# Mutating a nanobody against a helix-turn-helix protein

## The starting design

The target was a helix-turn-helix protein from *Daejeonella lutea*, possibly a single domain of it, and the binder was a 125-residue nanobody. All structures and binding effects described here were computed, and none was measured.

Target sequence: MQQHEDLYFTNLSYNLLRIRKERNLSQEDMATLCNVERSKIGKMENKRIDPRLTTLIALARGLNIDITELLKAPLEDQSQKNENGSN

Starting design: QVQLVESGGGSVQAGGSLRLSCAASGTTSSINLMGWFRQAPGKEREGVAALNADGDWTYYADSVKGRFTVSLDNAKNTVYLQMNSLKPEDTALYYCAADVKYYDSSGYTRYKMYWGQGTQVTVSA

This is the structural model for those sequences.
């Protein structure tokens, strides 16, 4: 249980921050867009809250993304830094 | 169009078990996630358990962890909720839900949540 929660919080934290930065949203902007409290967004980005499914759905709807985009392991793309010798 | 039909609800004494089923029918659209929500009288609807179609992601509410198990039969487009060690606090109307990804006529990604009509679970002391 503990190990699953740690991985889950890591994925959510990373994905939420990534999406927010990609869209040039402040935490307050995202809070308004998704109808979620700003403090919850901060806590999720800092792995301090175990969000309810309804919160995850609210984020996905406000961001217009698949809910799994918030939760899946970041599959991207450290490959650029591993591309030794190509440059 | 997706229709969701729940079954398996009923009355049980505390400590008992029930298994809910939800069959999706209609469209062949991509279902990305299926799961279960519940609503008790006077309370907000809450997510109970869900999983994605690939089966590599599963969600459980803290209140049901270790007691409930969600599973999916892709061949039948059917999600199950095995509910063990039931408590009176689990009494609620349980809804099946499916999140479906599709592309509109302009090629933009859209998401639509489909809901069942709910099945009652009652747990008596």
């Amino acid at each position: 249980m503990q190990q699953h929660e740690d991985l889950y919080f890591t994925n959510l934290s990373y994905n939420l921050l990534r999406i927010r930065k990609e869209r040039n949203l402040s935490q307050e902007d995202m809070a308004t867009l998704c109808n979620v409290e700003r403090s919850k967004i901060g806590k999720m980005e800092n792995k301090r809250i175990d969000p309810r499914l309804t919160t995850l759905i609210a984020l996905a709807r406000g961001l217009n993304i698949d809910i799994t985009e918030l939760l899946k392991a970041p599959l991207e793309d450290q490959s650029q830094k591993n591309e030794n010798g190509s440059n | 169009q997706v229709q969701l039909v729940e079954s398996g609800g009923g009355s049980v004494q505390a400590g008992g078990s029930l298994r809910l089923s939800c069959a999706a029918s209609g469209t062949t659209s991509s279902i990305n996630l299926m799961g279960w929500f519940r609503q008790a009288p006077g309370k907000e609807r809450e997510g109970v358990a869900a999983l994605n179609a690939d089966g590599d992601w599963t969600y459980y509410a803290d209140s049901v962890k270790g007691r409930f198990t969600v599973s999916l039969d892709n061949a039948k487009n059917t999600v199950y909720l095995q509910m063990n060690s039931l408590k009176p606090e689990d009494t609620a109307l349980y809804y099946c839900a499916a999140d479906v990804k599709y592309y509109d006529s302009s090629g933009y990604t859209r998401y639509k949540m489909y809901w069942g009509q709910g099945t009652q679970v009652t747990v008596s002391a």

Numbering runs sequentially along each chain rather than by an antibody scheme, and residues are the binder's unless marked as the target's. The starting design had no reliable placement on the target, so none of its contacts could be assigned. It served as the initial running best, the design on which a step was made and against which it was judged.

## The three binding loops

Step 1 made Y59W in CDR2, enlarging an aromatic residue with no known partner. The variant was a poorer predicted binder. It too lacked a settled pose, so no contact explained the decline.

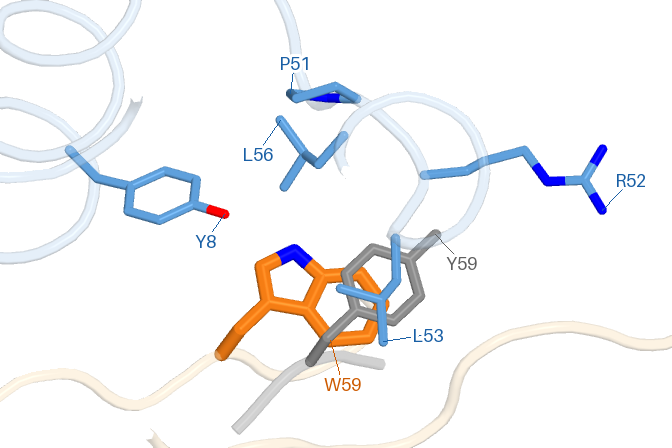
Y59W near target Y8, P51, R52, L53 and L56, with the old side chain gray, the new one orange and target residues blue. Here and below, any dashes link polar atoms that lie close in one sampled model; the discussion ignores those that don't recur across predictions.

Step 2 introduced N32H in CDR1, exchanging an amide with no assigned contact for an imidazole ring. This was computed to be unfavorable, and the binder's placement remained uncertain.

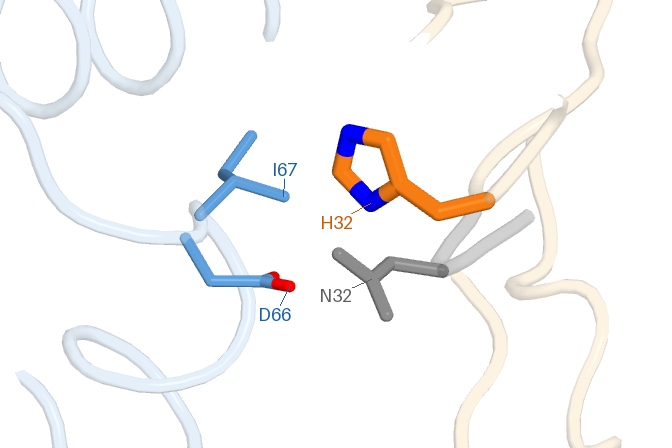
N32H with target D66 and I67.

Step 3 combined N52D in CDR2 with D99S, T109L and Y111T in CDR3, none at a position with defined contacts. The result was a poorer predicted binder. The set moved a negative charge and removed an aromatic ring, but without a pose no single cause could be identified.

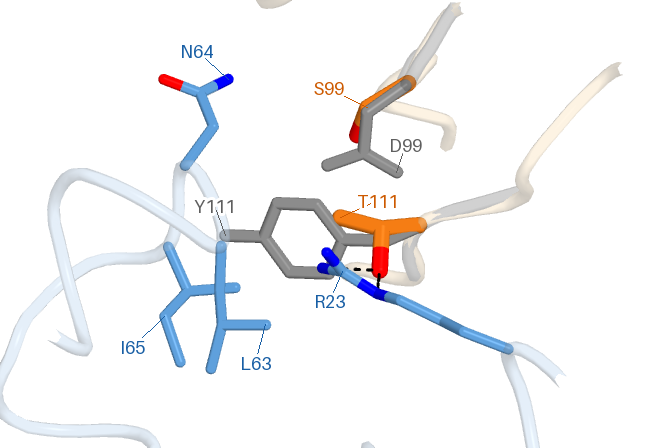
Y111T and D99S with target R23, L63, N64 and I65, the old binder overlaid on the new pose.

In step 4, Y111N replaced that CDR3 tyrosine, whose partners were unknown, with a small polar amide. The mutation was computed to be unfavorable and established no binding site.

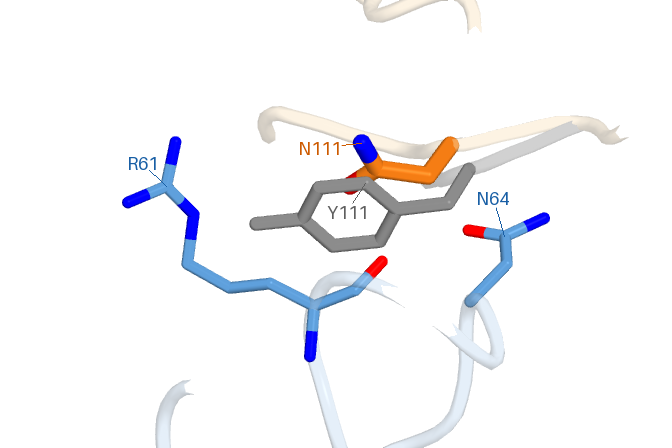
Y111N with target R61 and N64, the old binder overlaid on the new pose.

Step 5 placed a negative charge at the same position with Y111E. This also gave a poorer predicted binder with no dependable pose. Together with step 4, it hinted that polar side chains were poor substitutes for the ring.

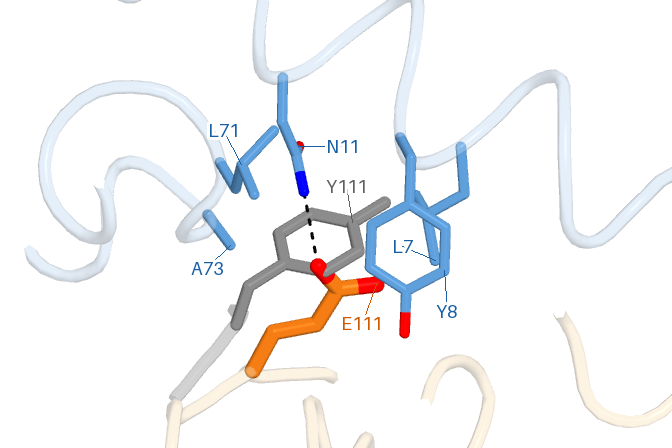
Y111E with target L7, Y8, N11, L71 and A73, the old binder overlaid on the new pose.

Step 6 joined Y59H in CDR2 to T109K, Y111L and K112Y in CDR3, again at positions without assigned contacts. The combination was computed to be unfavorable. The binder stayed unplaced, leaving the reason open.

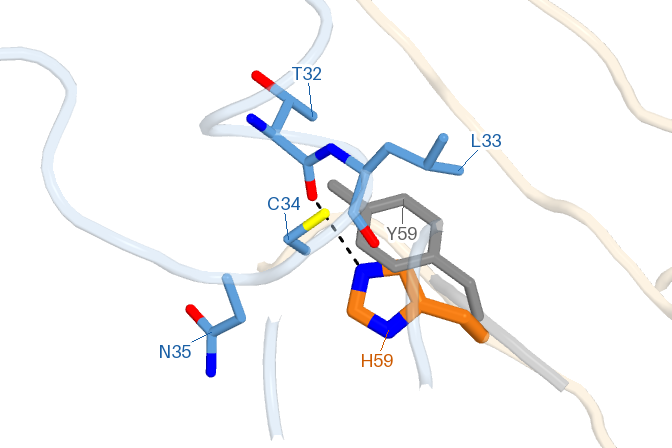
Y59H with target T32, L33, C34 and N35, the old binder overlaid on the new pose.

Step 7 brought together L33F in CDR1, D56V and T58M in CDR2, and Y111F in CDR3, none of which had known partners. The variant was a far better predicted binder and became the running best, carrying all four mutations forward.

A defined pose now emerged. F33 packed against target I57 and I67, V56 against target T68 and K72, and F111 against target I65 and D66, while M58 grazed target Y8. Each mutation added nonpolar bulk or removed a polar group, which plausibly suited the hydrophobic side chains in this patch. None was tested alone, so the credit belonged to the set.

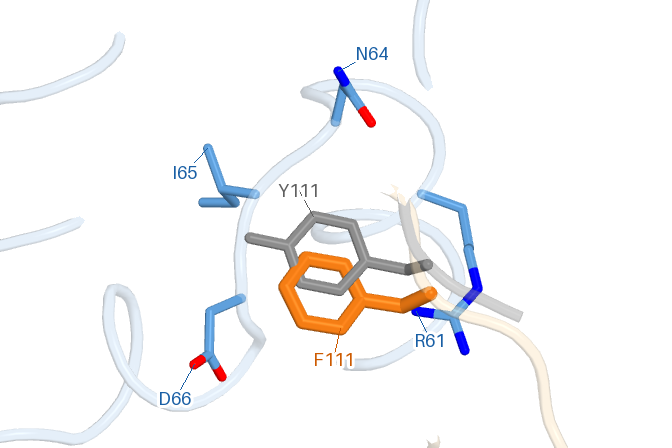
Y111F with target R61, N64, I65 and D66.

## CDR3 beside target R61 and N64

Step 8 made R110K in CDR3, where the arginine hydrogen-bonded to target N64. Predicted binding was essentially unchanged, and R110 was kept. The lysine rested against target N64 without the hydrogen bond, suggesting that the bond contributed little.

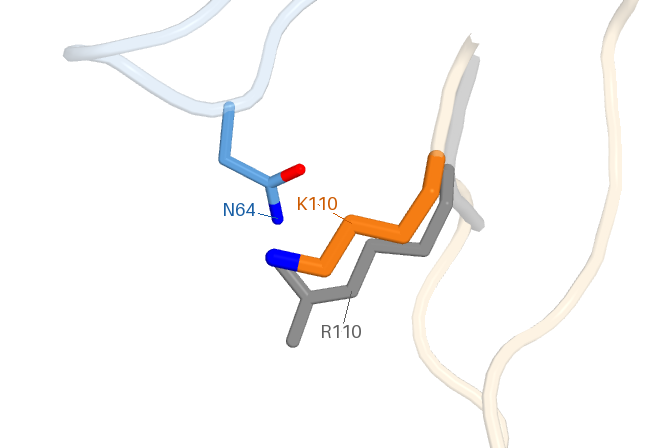
R110K with target N64.

Step 9 reversed a CDR3 charge with K112E, at a lysine that only brushed target R61. The mutation was computed to be favorable, and this variant became the running best.

E112 also made only slight contact with target R61, but an acid near an arginine probably replaced repulsion with attraction, which can act without close contact. The wider interface shifted too: W57 gained packing on target Y8, and M113 on target I57. Hydrogen bonds from N52 to target T68 and from R110 to target N64 disappeared, as did a salt bridge between K65 and target D50.

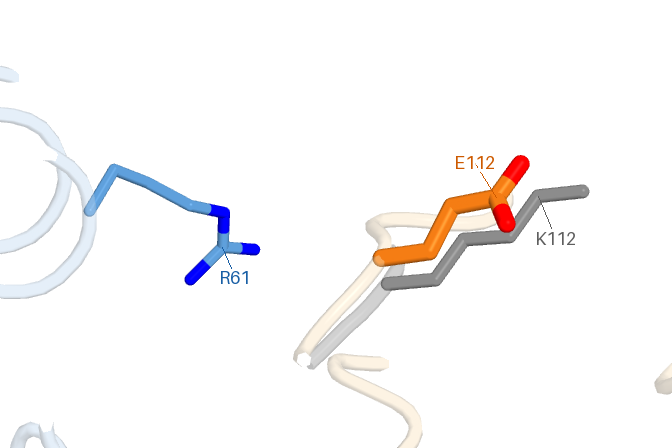
K112E with target R61.

## CDR2 and the flanking loops

Step 10 made Y59N in CDR2. The tyrosine had packed against target R52, L53 and L56 and hydrogen-bonded to the backbone of target L53. The variant was a far poorer predicted binder, and its pose was no longer reliable. Asparagine was probably too short and polar to cover the leucines or reach the same backbone site.

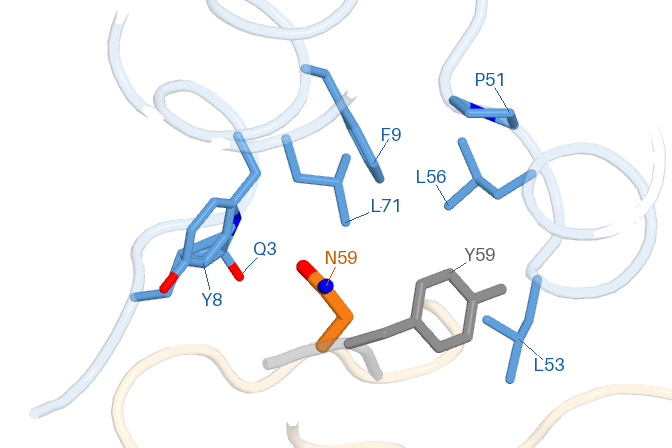
Y59N with target Q3, Y8, F9, P51, L53, L56 and L71, the variant overlaid on the earlier pose.

Step 11 combined N32G, N52E, Y59F and D99M across the three loops. Besides the Y59 contacts, the old residues supplied a hydrogen bond from N32 to target D66, a light touch of N52 on target T68 and a salt bridge from D99 to target R61. The set was computed to be strongly unfavorable, and no settled pose remained. Phenylalanine kept a ring but lacked the hydroxyl, and the polar groups of N32 and D99 were removed as well, so any of these losses could have contributed.

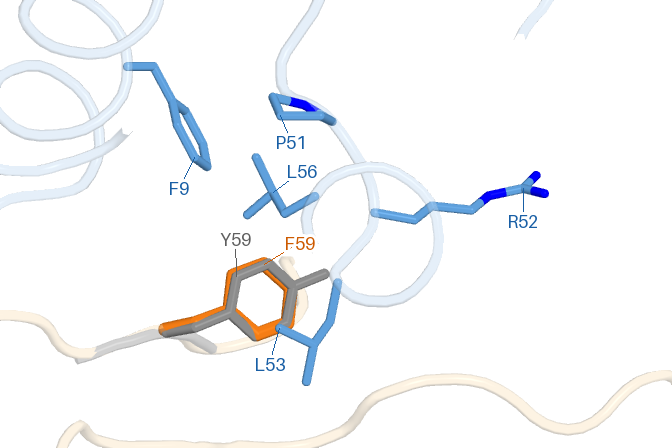
Y59F with target F9, P51, R52, L53 and L56, the variant overlaid on the earlier pose.

Step 12 made V56L and Y59L in CDR2, with T109V and F111L in CDR3. V56 had packed on target T68 and K72 and formed a backbone hydrogen bond with target Y8, while T109 formed one with target N64. Y59 lay on target L53 and its neighbors, and F111 on target I65 and D66. A far poorer predicted binder resulted, with no clear placement. All the replacements were hydrophobic, suggesting that shape or specific hydrogen bonding mattered beyond nonpolar character alone.

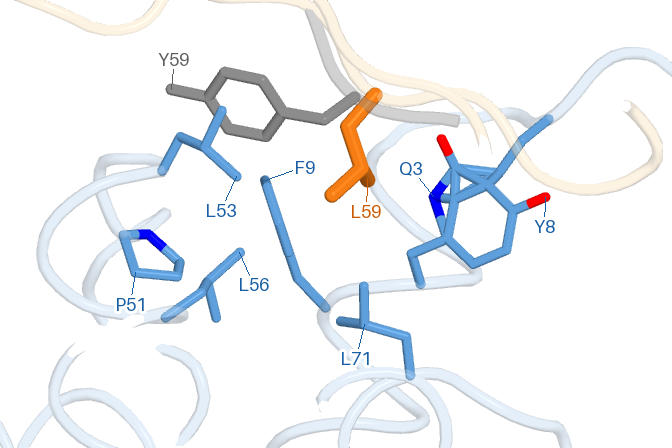
Y59L with target Q3, Y8, F9, P51, L53, L56 and L71, the variant overlaid on the earlier pose.

Step 13 introduced N52R, Y59H, D99T and F111W. These altered the slight contact with target T68, the packing around target L53, the salt bridge to target R61 and the packing on target I65 and D66, respectively. The combination was computed to be highly unfavorable, and the pose was lost. Removing the acid and resizing both rings could each have weakened the fit.

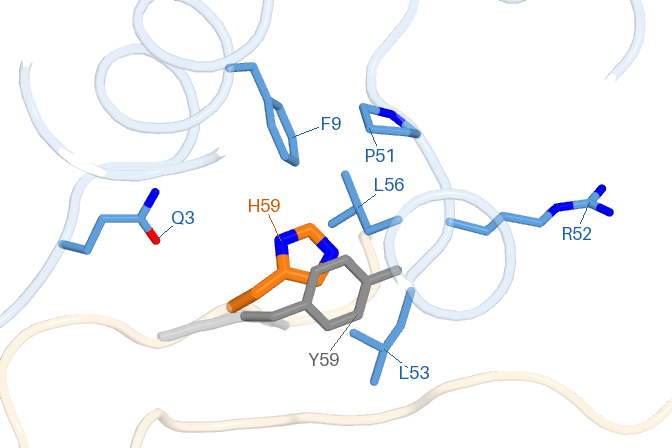
Y59H with target Q3, F9, P51, R52, L53 and L56, the variant overlaid on the earlier pose.

Step 14 made N52R alone, at the CDR2 asparagine that skimmed target T68. It was a poorer predicted binder, although it kept a pose. The new arginine formed a salt bridge with target D66 and both packed against and hydrogen-bonded to target T68, while K65 regained its salt bridge to target D50. These contacts did not explain the decline, though confining and desolvating a long charged side chain may have cost more than they returned. The heavier loss in step 13 evidently involved its other mutations.

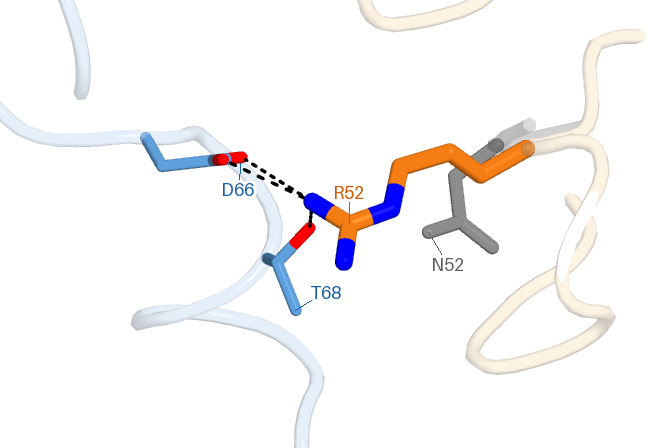
N52R with target D66 and T68.

Step 15 combined G55I and Y59I in CDR2 with E112D and M113Y in CDR3. G55 had no consistent contact, Y59 covered target R52, L53 and L56, E112 lay lightly against target R61, and M113 packed on target I57. This was a much poorer predicted binder, without a dependable pose. Loss of the Y59 ring was a plausible cause, but replacing a flexible glycine or crowding target I57 could also have mattered.

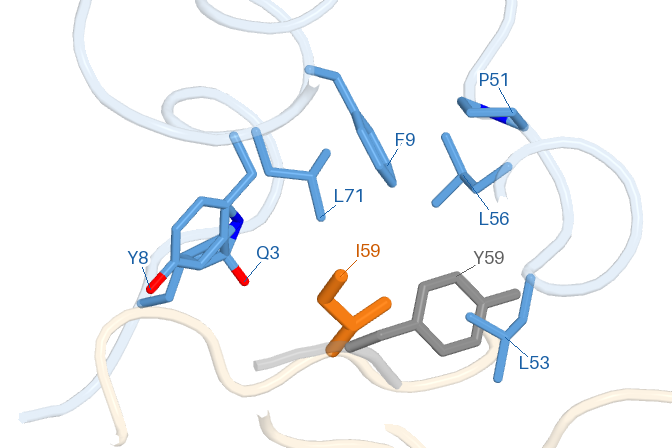
Y59I with target Q3, Y8, F9, P51, L53, L56 and L71, the variant overlaid on the earlier pose.

Step 16 made M58F and Y59H in CDR2, with R110Q and F111G in CDR3. M58 had formed a backbone hydrogen bond with target Y8 and R110 had grazed target N64, while Y59 and F111 packed around target L53 and I65, respectively. The mutations were computed to be strongly unfavorable, and the binder could no longer be placed. Shrinking one ring and deleting the other probably removed packing in both loops, although the effects could not be separated.

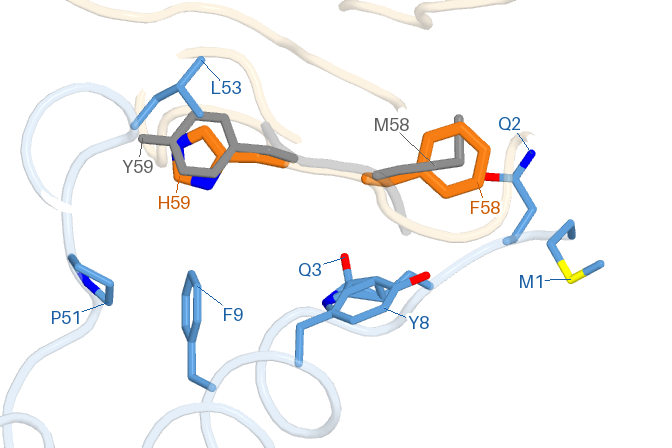
Y59H and M58F with target M1, Q2, Q3, Y8, F9, P51 and L53, the variant overlaid on the earlier pose.

Step 17 made Y59L alone, replacing the tyrosine that packed on target R52, L53 and L56 and bonded to the target L53 backbone. It was computed to be unfavorable, but a pose survived. L59 packed on target Y8 and F9 instead, and A50 gained contact with target L53. Leucine apparently preserved some useful hydrophobic contact, unlike asparagine, but could not supply tyrosine's reach or hydrogen bond. The larger loss in step 12 therefore could not be assigned to Y59L alone.

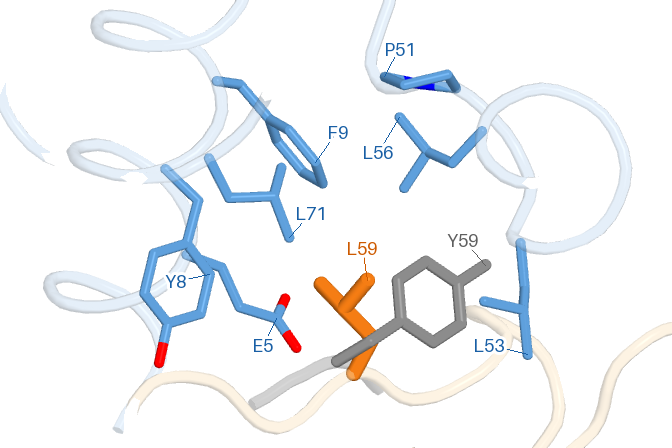
Y59L with target E5, Y8, F9, P51, L53, L56 and L71.

## The whole interface

The best design overall came from step 9 and carried L33F, D56V, T58M, Y111F and K112E. It was a far better predicted binder than the start, although its modelled interface was only moderately confident.

Final design: QVQLVESGGGSVQAGGSLRLSCAASGTTSSINFMGWFRQAPGKEREGVAALNADGVWMYYADSVKGRFTVSLDNAKNTVYLQMNSLKPEDTALYYCAADVKYYDSSGYTRFEMYWGQGTQVTVSA

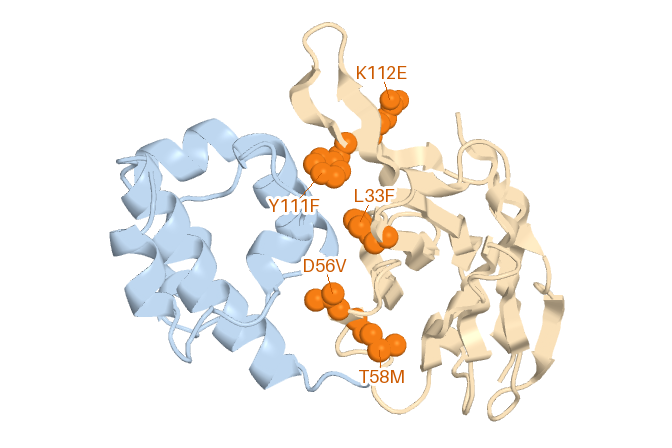
The final complex, with the target pale blue, the binder pale orange and side chains that differ from the start shown as orange spheres.

## What this target wants from a binder

The predictions favored aromatic and nonpolar cover over the target's helical patch. F33, M113 and framework F37 converged on target I57, with F33 also reaching target I67 and F37 target L53. W57 packed on target Y8, I67, T68 and L71 and hydrogen-bonded to target T68. V56 lay against target T68 and K72, and F111 against target I65 and D66. These roles rested on modelled contacts and grouped mutations. The evidence was more direct at position 59, where tyrosine combined packing with a hydrogen bond to the target L53 backbone and was favored over both leucine and asparagine.

Around this core, the predictions favored acidic side chains near target R61, with D99 forming a salt bridge and E112 nearby. N32 hydrogen-bonded to target D66, and framework K65 paired with target E5. Backbone hydrogen bonds linked V56 and M58 to target Y8, and T109 to target N64. Position 110 accepted either arginine or lysine, and framework D62 remained close to the like-charged target D50, an untested possible liability.

The predictions argued against replacing Y59, keeping lysine at 112 or placing arginine at 52 despite its added contacts. Less firmly, because the variants had no settled pose, they also disfavored histidine at 32 and asparagine or glutamate at 111.